# Changing the binding face of a nanobody against a dinitrogenase iron-molybdenum cofactor protein

The starting design was a 115-residue nanobody (VHH) against a protein annotated as dinitrogenase iron-molybdenum cofactor, of which the sequence here may be one domain.

Target: MIKMSTKKIAFPGTVEGLNGELVGHFGHTPTFLTIEYDENTKAVITVEVIQNSPHEQGGCMTPVMLLKNNGVSEVVVGGIGQRPLMGFIQVGIEPYRGIQGTIKQNFEAFKQNLLKKLSQATCQH

Starting nanobody: EVQLVESGGGLVQAGESLRLSCAASGSLSGLVLIGWYRQPPGKQREGVAAISSRGIPLYAESVKGRFAISKANAKNTVYLQMNSLRPEDTAVYYCKVDLIDDSYWGQGTQVTVSS

Computed backbone of the complex, before any changes:
Amino acid sequence: MIKMSTKKIAFPGTVEGLNGELVGHFGHTPTFLTIEYDENTKAVITVEVIQNSPHEQGGCMTPVMLLKNNGVSEVVVGGIGQRPLMGFIQVGIEPYRGIQGTIKQNFEAFKQNLLKKLSQATCQH
Amino acid sequence: EVQLVESGGGLVQAGESLRLSCAASGSLSGLVLIGWYRQPPGKQREGVAAISSRGIPLYAESVKGRFAISKANAKNTVYLQMNSLRPEDTAVYYCKVDLIDDSYWGQGTQVTVSS
């Protein structure tokens, strides 16, 4: 098998990109920064911006559908309501609780398995 | 290594326009964002506008609808069209390139908007 195995993780972000703070209120951000990475090595392949934009046809798309349609596997959030949380789980996007800090700091914590999975909380409490 | 050359700053009256350009040379492998920060007198440097490697623009709220960022891919040049300028837009404007592991800054160009 010669195929690279990659995943894509999303962060609510701003014009400041990887060096910007993780946006804390999930439902208010129109913009996500995505990191595509090698699943085995965790090496970064590309970093891209996804947004609901008034000049694009999908401008009223829910954040869950925006991320699903862009092939996102994981999302890191500071705070999230129960409806979008269940939406992510239903479409196969794994939600993680972010830490206070930059998107870059959050991605480093993700690579070290330091972020809490939010899908487990729905099963027990 | 990346080198950045900014141009297009100057003195204008409120309501007028300016166009900044930033030419990047060197390797842009791993480009995340290229764009503009500004530092108003006596204030911290702040992000203004940026464009992703695939051409997706981002704007600070204070400039949405007035500023437009674009990228000429063949030339590695980024433009900031600044319309309807206001005195509060007065600042040193810096080009910045963010790669996955590194960042590079230009030397800055002064924009002064008189009332």

The nanobody sat across a target strand and the loops beside it. In CDR2, Ser52, Ile56 and Leu58 gathered around target Val49, with Ile56 also reaching target Gln51 and Leu58 reaching target Val15 and Thr31. Arg54, in the same loop, lay against target Glu48. Val32 in CDR1 met target Leu18 and Val47, framework Tyr37 met target Glu16, and Ile100 in CDR3 rested on target Val44.

All structures and binding effects here came from computation, not measurement. Numbering is sequential along each chain and follows no antibody scheme. Each variant was built on and compared with the template, meaning the best design at that point.

## Pro57→Asn

Of the template and the Pro57→Asn variant, the better predicted binder was the variant. This CDR2 residue only grazed target Gln51 before and after, so the contacts did not explain the gain. Removing proline's backbone constraint may have helped the neighbouring Ile56 and Leu58 settle. Asn57 was carried forward.

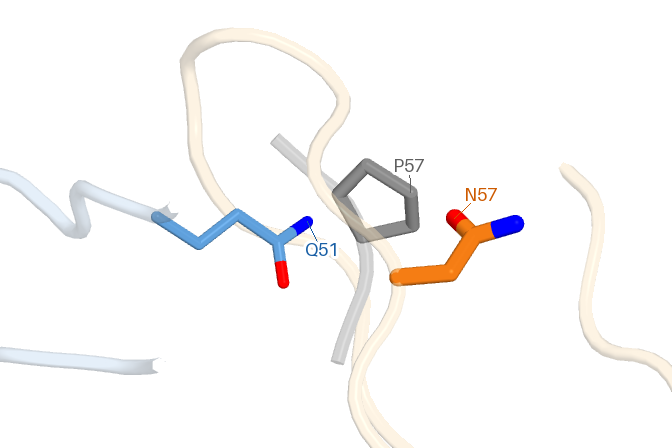
Pro57→Asn beside target Gln51, with the old side chain gray, the new one orange and target residues blue. Each close-up shows one of several predicted models, with close polar atoms joined by dashes; the text counts only contacts that most of the models share.

## Ala50→Val

Against the template, the Ala50→Val variant lost heavily on predicted affinity. In CDR2, alanine had just reached target Val15, whereas valine pressed against it. Hydrogen bonds also appeared from binder Tyr37 to the backbone of target Glu16, and from binder Ser52 and Ser53 to target Glu48. These gains did not account for the loss, though a branched side chain might have crowded the site. Ala50 stayed.

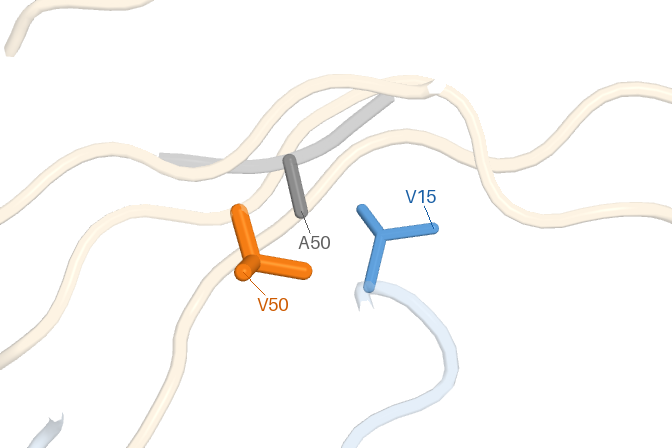
Ala50→Val next to target Val15.

## Leu33→Ala

Leu33→Ala was a large predicted regression from the template. This CDR1 leucine had lightly touched target Val15, Glu16, Gly17 and Val49, and with alanine the nanobody could not be placed with confidence. Leucine may have filled a space between the target's loop and strand that a methyl group left empty.

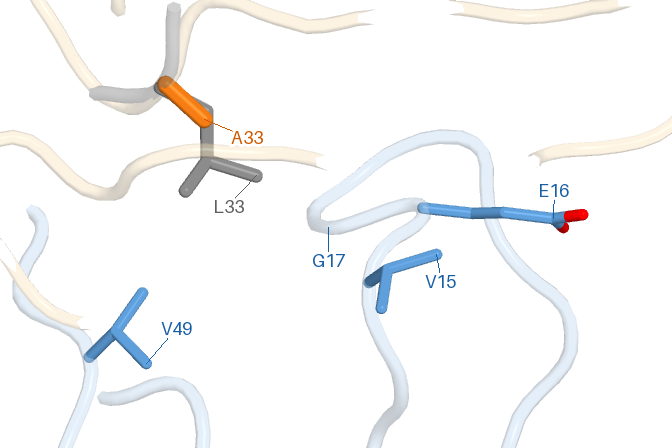
Leu33→Ala with target Val15, Glu16, Gly17 and Val49.

## Leu33→Met

Computationally, the nanobody carrying Leu33→Met bound far less favorably than the template. Leucine's glancing contacts with the target loop and Val49 gave way to an uncertain binding geometry. Methionine is hydrophobic and of similar size, but unbranched and more flexible, which suggested that leucine's shape mattered as well as its bulk.

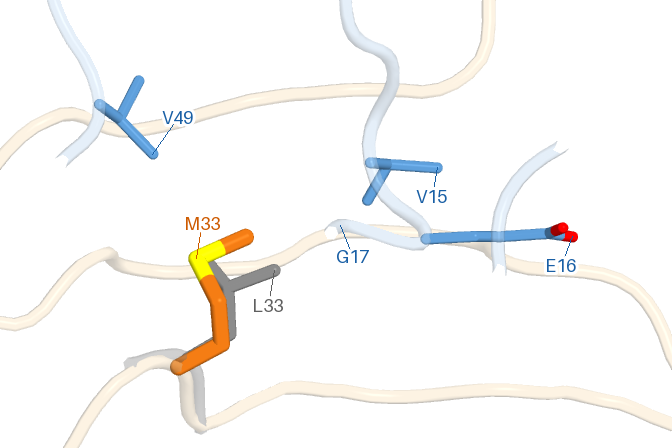
Leu33→Met laid onto the template's pose, near target Val15, Glu16, Gly17 and Val49.

## Leu33→Phe

Between the template and the Leu33→Phe variant, the better predicted binder was the template, by a wide margin. No dependable complex emerged, perhaps because a rigid ring could not fit where leucine had skimmed target Val15 and Val49. With smaller, more flexible and larger replacements all faring badly, a close shape requirement seemed likely, and Leu33 stayed.

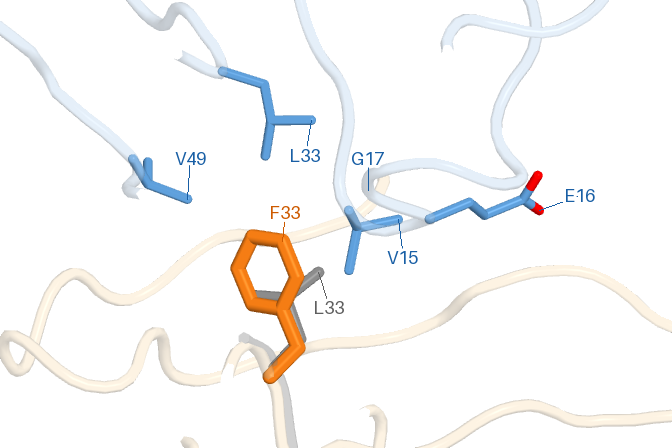
Binder Leu33→Phe laid onto the template's pose, with target Val15, Glu16, Gly17, Val49 and the target's own Leu33.

## Ser52→Gly

The Ser52→Gly variant fell far behind the template on modelled affinity. Serine had rested against target Val49, while the glycine version had no well-defined position on the target. Glycine removes the side chain and frees the backbone, and either effect could have unsettled CDR2.

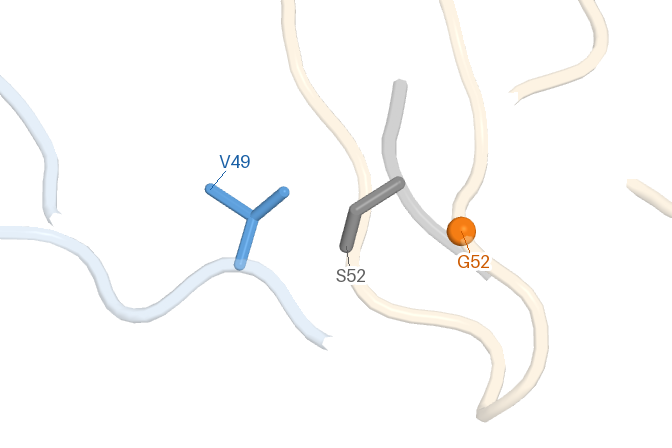
Ser52→Gly beside target Val49.

## Ser52→Gly/Ile56→Phe

Ser52→Gly/Ile56→Phe came out as a major step back from the template in predicted binding. Both original residues had met target Val49, and Ile56 also met target Gln51, but the variant's contacts could not be assigned reliably. A larger neighbour evidently did not make up for the missing serine. Because glycine alone had already been damaging, the phenylalanine's own effect remained unknown.

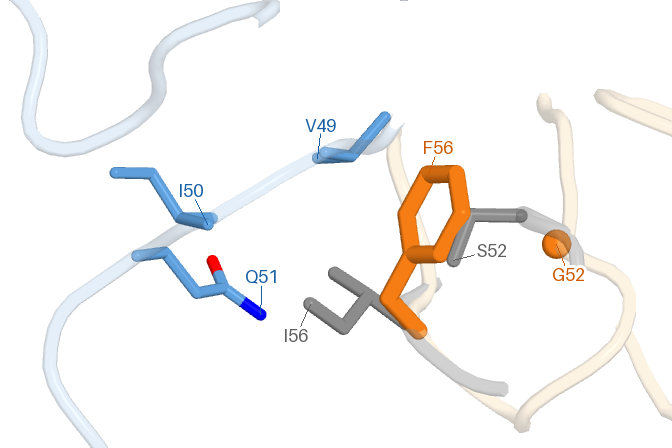
Ser52→Gly/Ile56→Phe laid onto the template's pose, with target Val49, Ile50 and Gln51.

## Ala50→Glu

In the calculations, the nanobody with Ala50→Glu bound much more poorly than the template. Alanine had sat at the edge of contact with target Val15, and glutamate left the docking unresolved. A carboxylate there might have lost water beside the valine or been repelled by target Glu16. Lack of room was the simpler inference, since it also covered Ala50→Val.

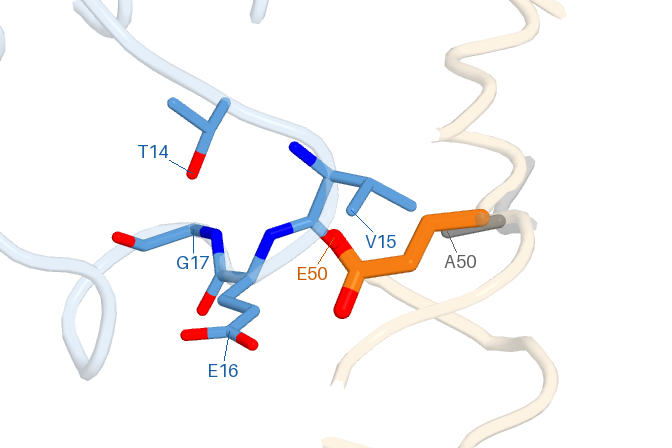
Ala50→Glu laid onto the template's pose, near target Thr14, Val15, Glu16 and Gly17.

## Ile56→Gln/Leu58→Asn

Of the template and the Ile56→Gln/Leu58→Asn variant, the template was expected to bind far better. The original pair had covered target Val49 and, between them, reached target Val15, Thr31 and Gln51. The variant gave no trustworthy arrangement. Polar amides were probably poor partners for the two valines, although neither change was tested alone.

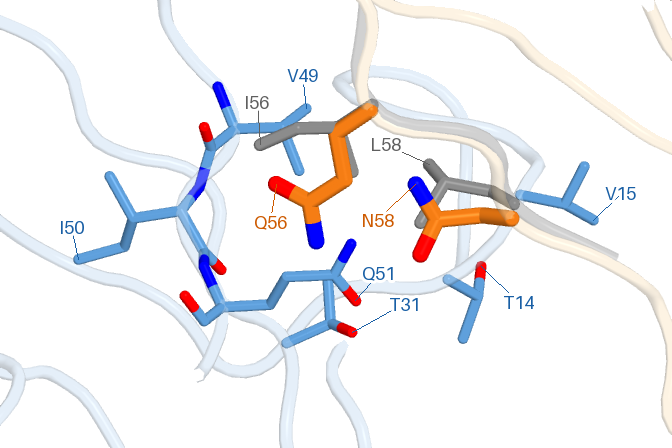
Ile56→Gln/Leu58→Asn laid onto the template's pose, with target residues including Val15, Thr31, Val49 and Gln51.

## Ile56→Leu

Set against the template, the Ile56→Leu variant lost a great deal of predicted affinity. Leucine kept the contacts with target Val49 and Gln51 and added target Ile50, so the contacts offered no explanation. Isoleucine branches closer to the backbone and favors an extended conformation, which may have helped to shape CDR2.

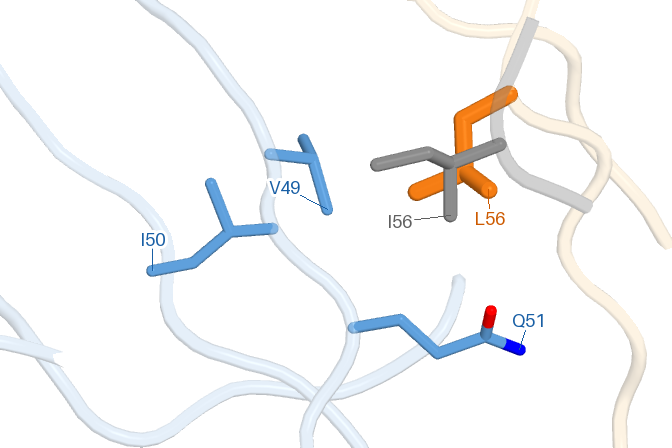
Ile56→Leu alongside target Val49, Ile50 and Gln51.

## Ile100→Glu

Ile100→Glu marked a steep decline from the template in computed binding. Isoleucine had given CDR3 a hydrophobic contact with target Val44, and with glutamate no convincing binding mode was found. A charged group would be expected to gain little from lying against a valine while paying to shed water.

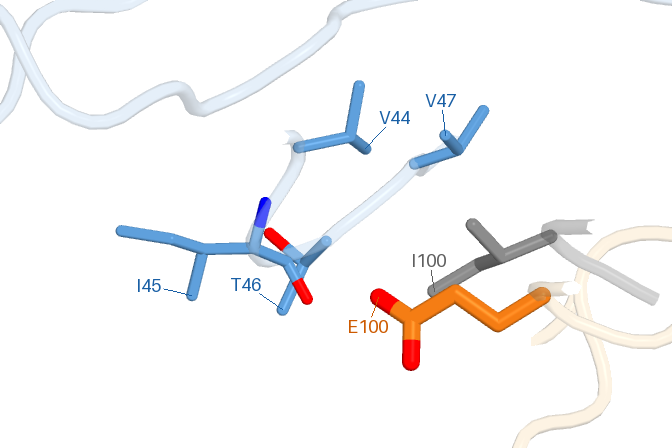
Ile100→Glu laid onto the template's pose, with target Val44, Ile45, Thr46 and Val47.

## Ile100→Leu/Ser103→Asp

As modelled, the nanobody carrying Ile100→Leu/Ser103→Asp compared very unfavorably with the template. Ile100 had leaned on target Val44 and Ser103 had brushed target Asn19, whereas the variant's placement was uncertain. The cause could have been the altered branching, the new negative charge or both. The template still differed from the start only by Asn57.

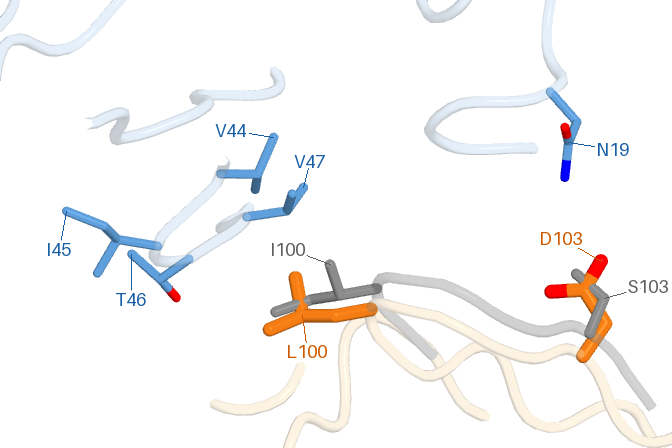
Ile100→Leu/Ser103→Asp with target Asn19 and Val44 through Val47.

## Asp98→Glu

Of the template and the Asp98→Glu variant, the variant was predicted to be the better binder. At the base of CDR3, aspartate had only skimmed target Glu16 and Asn19. Glutamate lay against target Leu18 and hydrogen-bonded to its backbone. With the charge unchanged, the likely benefit was reach: an extra methylene let the carboxylate find a partner on the target loop. Glu98 joined Asn57 in the template.

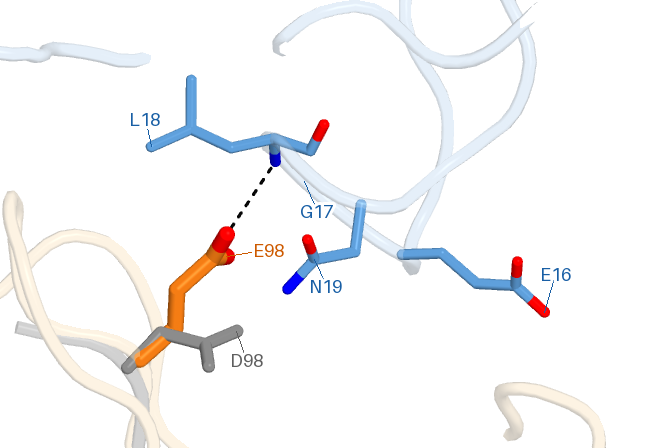
Asp98→Glu beside target Glu16, Gly17, Leu18 and Asn19.

## Ser53→His

Against the template, the Ser53→His variant roughly tied on predicted affinity. Serine had made marginal contact with target Val47, while histidine lay against target Glu48 and hydrogen-bonded to it. That bond may have done little more than replace bonds to water. The template kept Ser53.

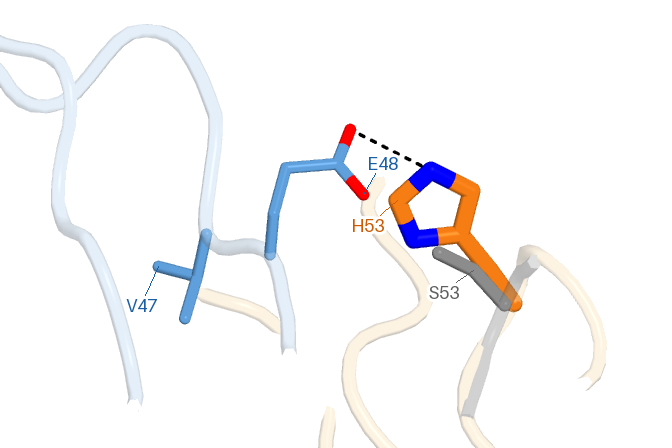
Ser53→His near target Val47 and Glu48.

## Leu58→Tyr

Leu58→Tyr was a severe predicted setback relative to the template. Leucine had nestled among target Val15, Thr31 and Val49, and the tyrosine version could not be docked reliably. That largely nonpolar patch seemed to suit a compact aliphatic side chain better than a long ring ending in a hydroxyl.

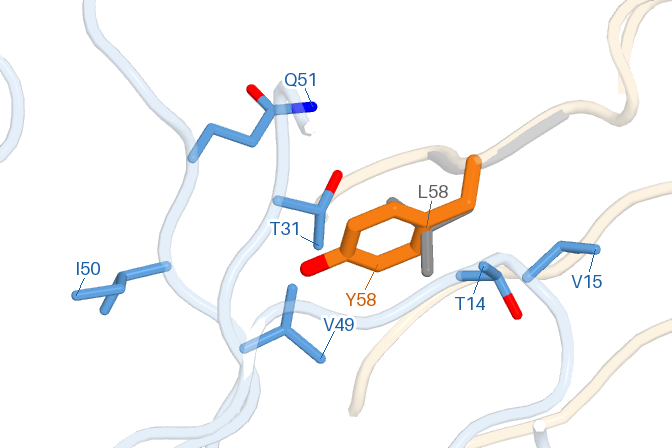
Leu58→Tyr laid onto the template's pose, with target residues including Val15, Thr31 and Val49.

## Ile56→Met/Leu58→Gln

By computation, the nanobody with Ile56→Met/Leu58→Gln bound far worse than the template. The branched pair around target Val49 became two flexible chains, one of them polar, and no clear interface emerged. A poorer hydrophobic fit on target Val15 and Val49 was plausible, but the effects of the two changes could not be separated.

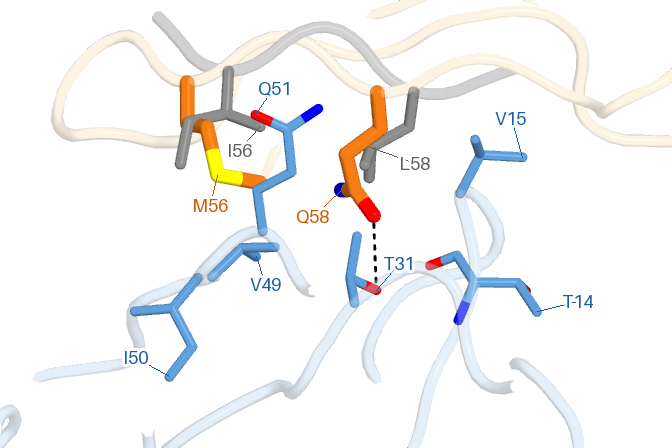
Ile56→Met/Leu58→Gln with target residues including Val15, Thr31, Val49 and Gln51.

## Ile56→His

Between the template and the Ile56→His variant, the prediction strongly favored the template. Histidine formed a hydrogen bond to the backbone of target Val49 but gave up isoleucine's packing against target Val49 and Gln51. Since leucine had also done badly, isoleucine's particular shape appeared to matter beyond its hydrophobicity.

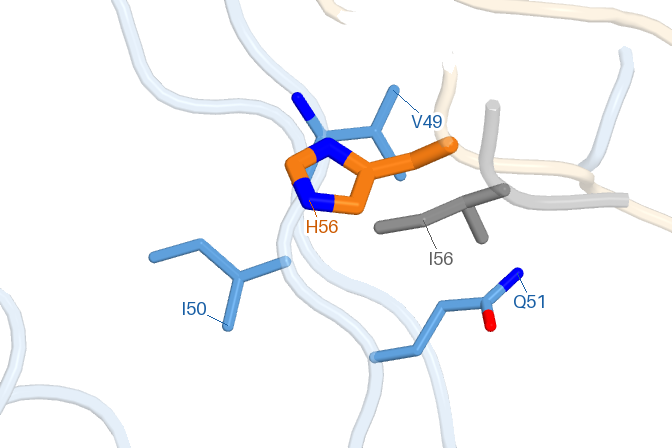
Ile56→His beside target Val49, Ile50 and Gln51.

## Ala50→Met/Tyr59→Arg

The Ala50→Met/Tyr59→Arg variant lost badly to the template on expected affinity. Both original residues had been in faint contact with target Val15, and the variant found no credible position. Crowding by methionine would fit the other results at position 50, but the arginine could also have contributed.

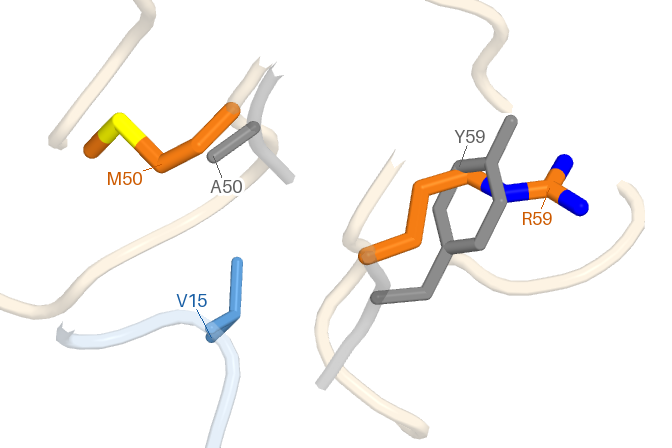
Ala50→Met/Tyr59→Arg near target Val15.

## Ser53→Arg/Arg54→Asn

Ser53→Arg/Arg54→Asn was a predicted improvement on the template. Position 53 went from grazing target Val47 to resting on target Thr46. Arg54 had formed a salt bridge with target Glu48 in the template. Asn54 lost that bridge, stayed against Glu48 and gained a hydrogen bond to the backbone of target Val49. Binder Val32 also regained the contact with target Leu18 seen at the start.

A short amide may have suited the strand's backbone, while the relocated arginine preserved the loop's positive charge. Neither change was isolated, so the credit went to the pair, and both were kept.

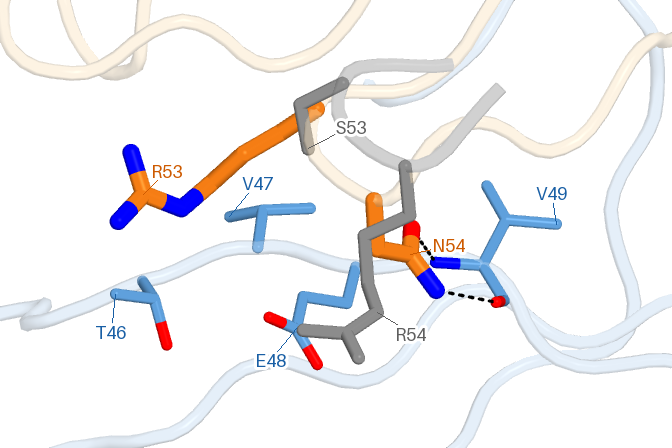
Ser53→Arg/Arg54→Asn with target Thr46, Val47, Glu48 and Val49.

## The final design: Ser53→Arg/Arg54→Asn/Pro57→Asn/Asp98→Glu

The best design overall carried these four changes: EVQLVESGGGLVQAGESLRLSCAASGSLSGLVLIGWYRQPPGKQREGVAAISRNGINLYAESVKGRFAISKANAKNTVYLQMNSLRPEDTAVYYCKVELIDDSYWGQGTQVTVSS

It was predicted to bind far better than the starting nanobody, and its interface was modelled with confidence. Most of the original packing remained, now accompanied by hydrogen bonds from Asn54 and Glu98 to the target's backbone. The backbone of binder Gly47, in the framework, also hydrogen-bonded to target Glu16.

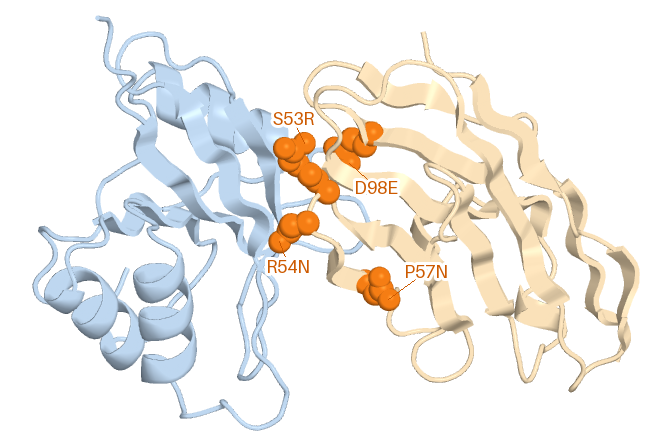
The whole final complex, with the target pale blue, the nanobody pale orange and the side chains that differ from the start as orange spheres.

## What this target wants from a binder

The predictions favored closely fitting aliphatic side chains over the target's hydrophobic residues: Ile56 and Leu58 around target Val49 and Val15, Ile100 on target Val44, and Leu33 between the loop and the strand. They also favored keeping the small Ala50 and Ser52. Binder Val32 and Tyr37 contributed contacts but were never varied.

Around that core, the favored polar residues were those that reached the target's backbone: Glu98 at target Leu18, and Asn54 at target Val49 when paired with Arg53 on target Thr46. Asparagine was also preferred to proline at binder position 57.

The predictions argued against extra bulk at binder position 50, glycine at 52, a negative charge at 100, and polar or aromatic replacements in the hydrophobic core. Even Leu33→Met and Ile56→Leu were strongly disfavored, and added contacts or hydrogen bonds did not by themselves mean better predicted binding.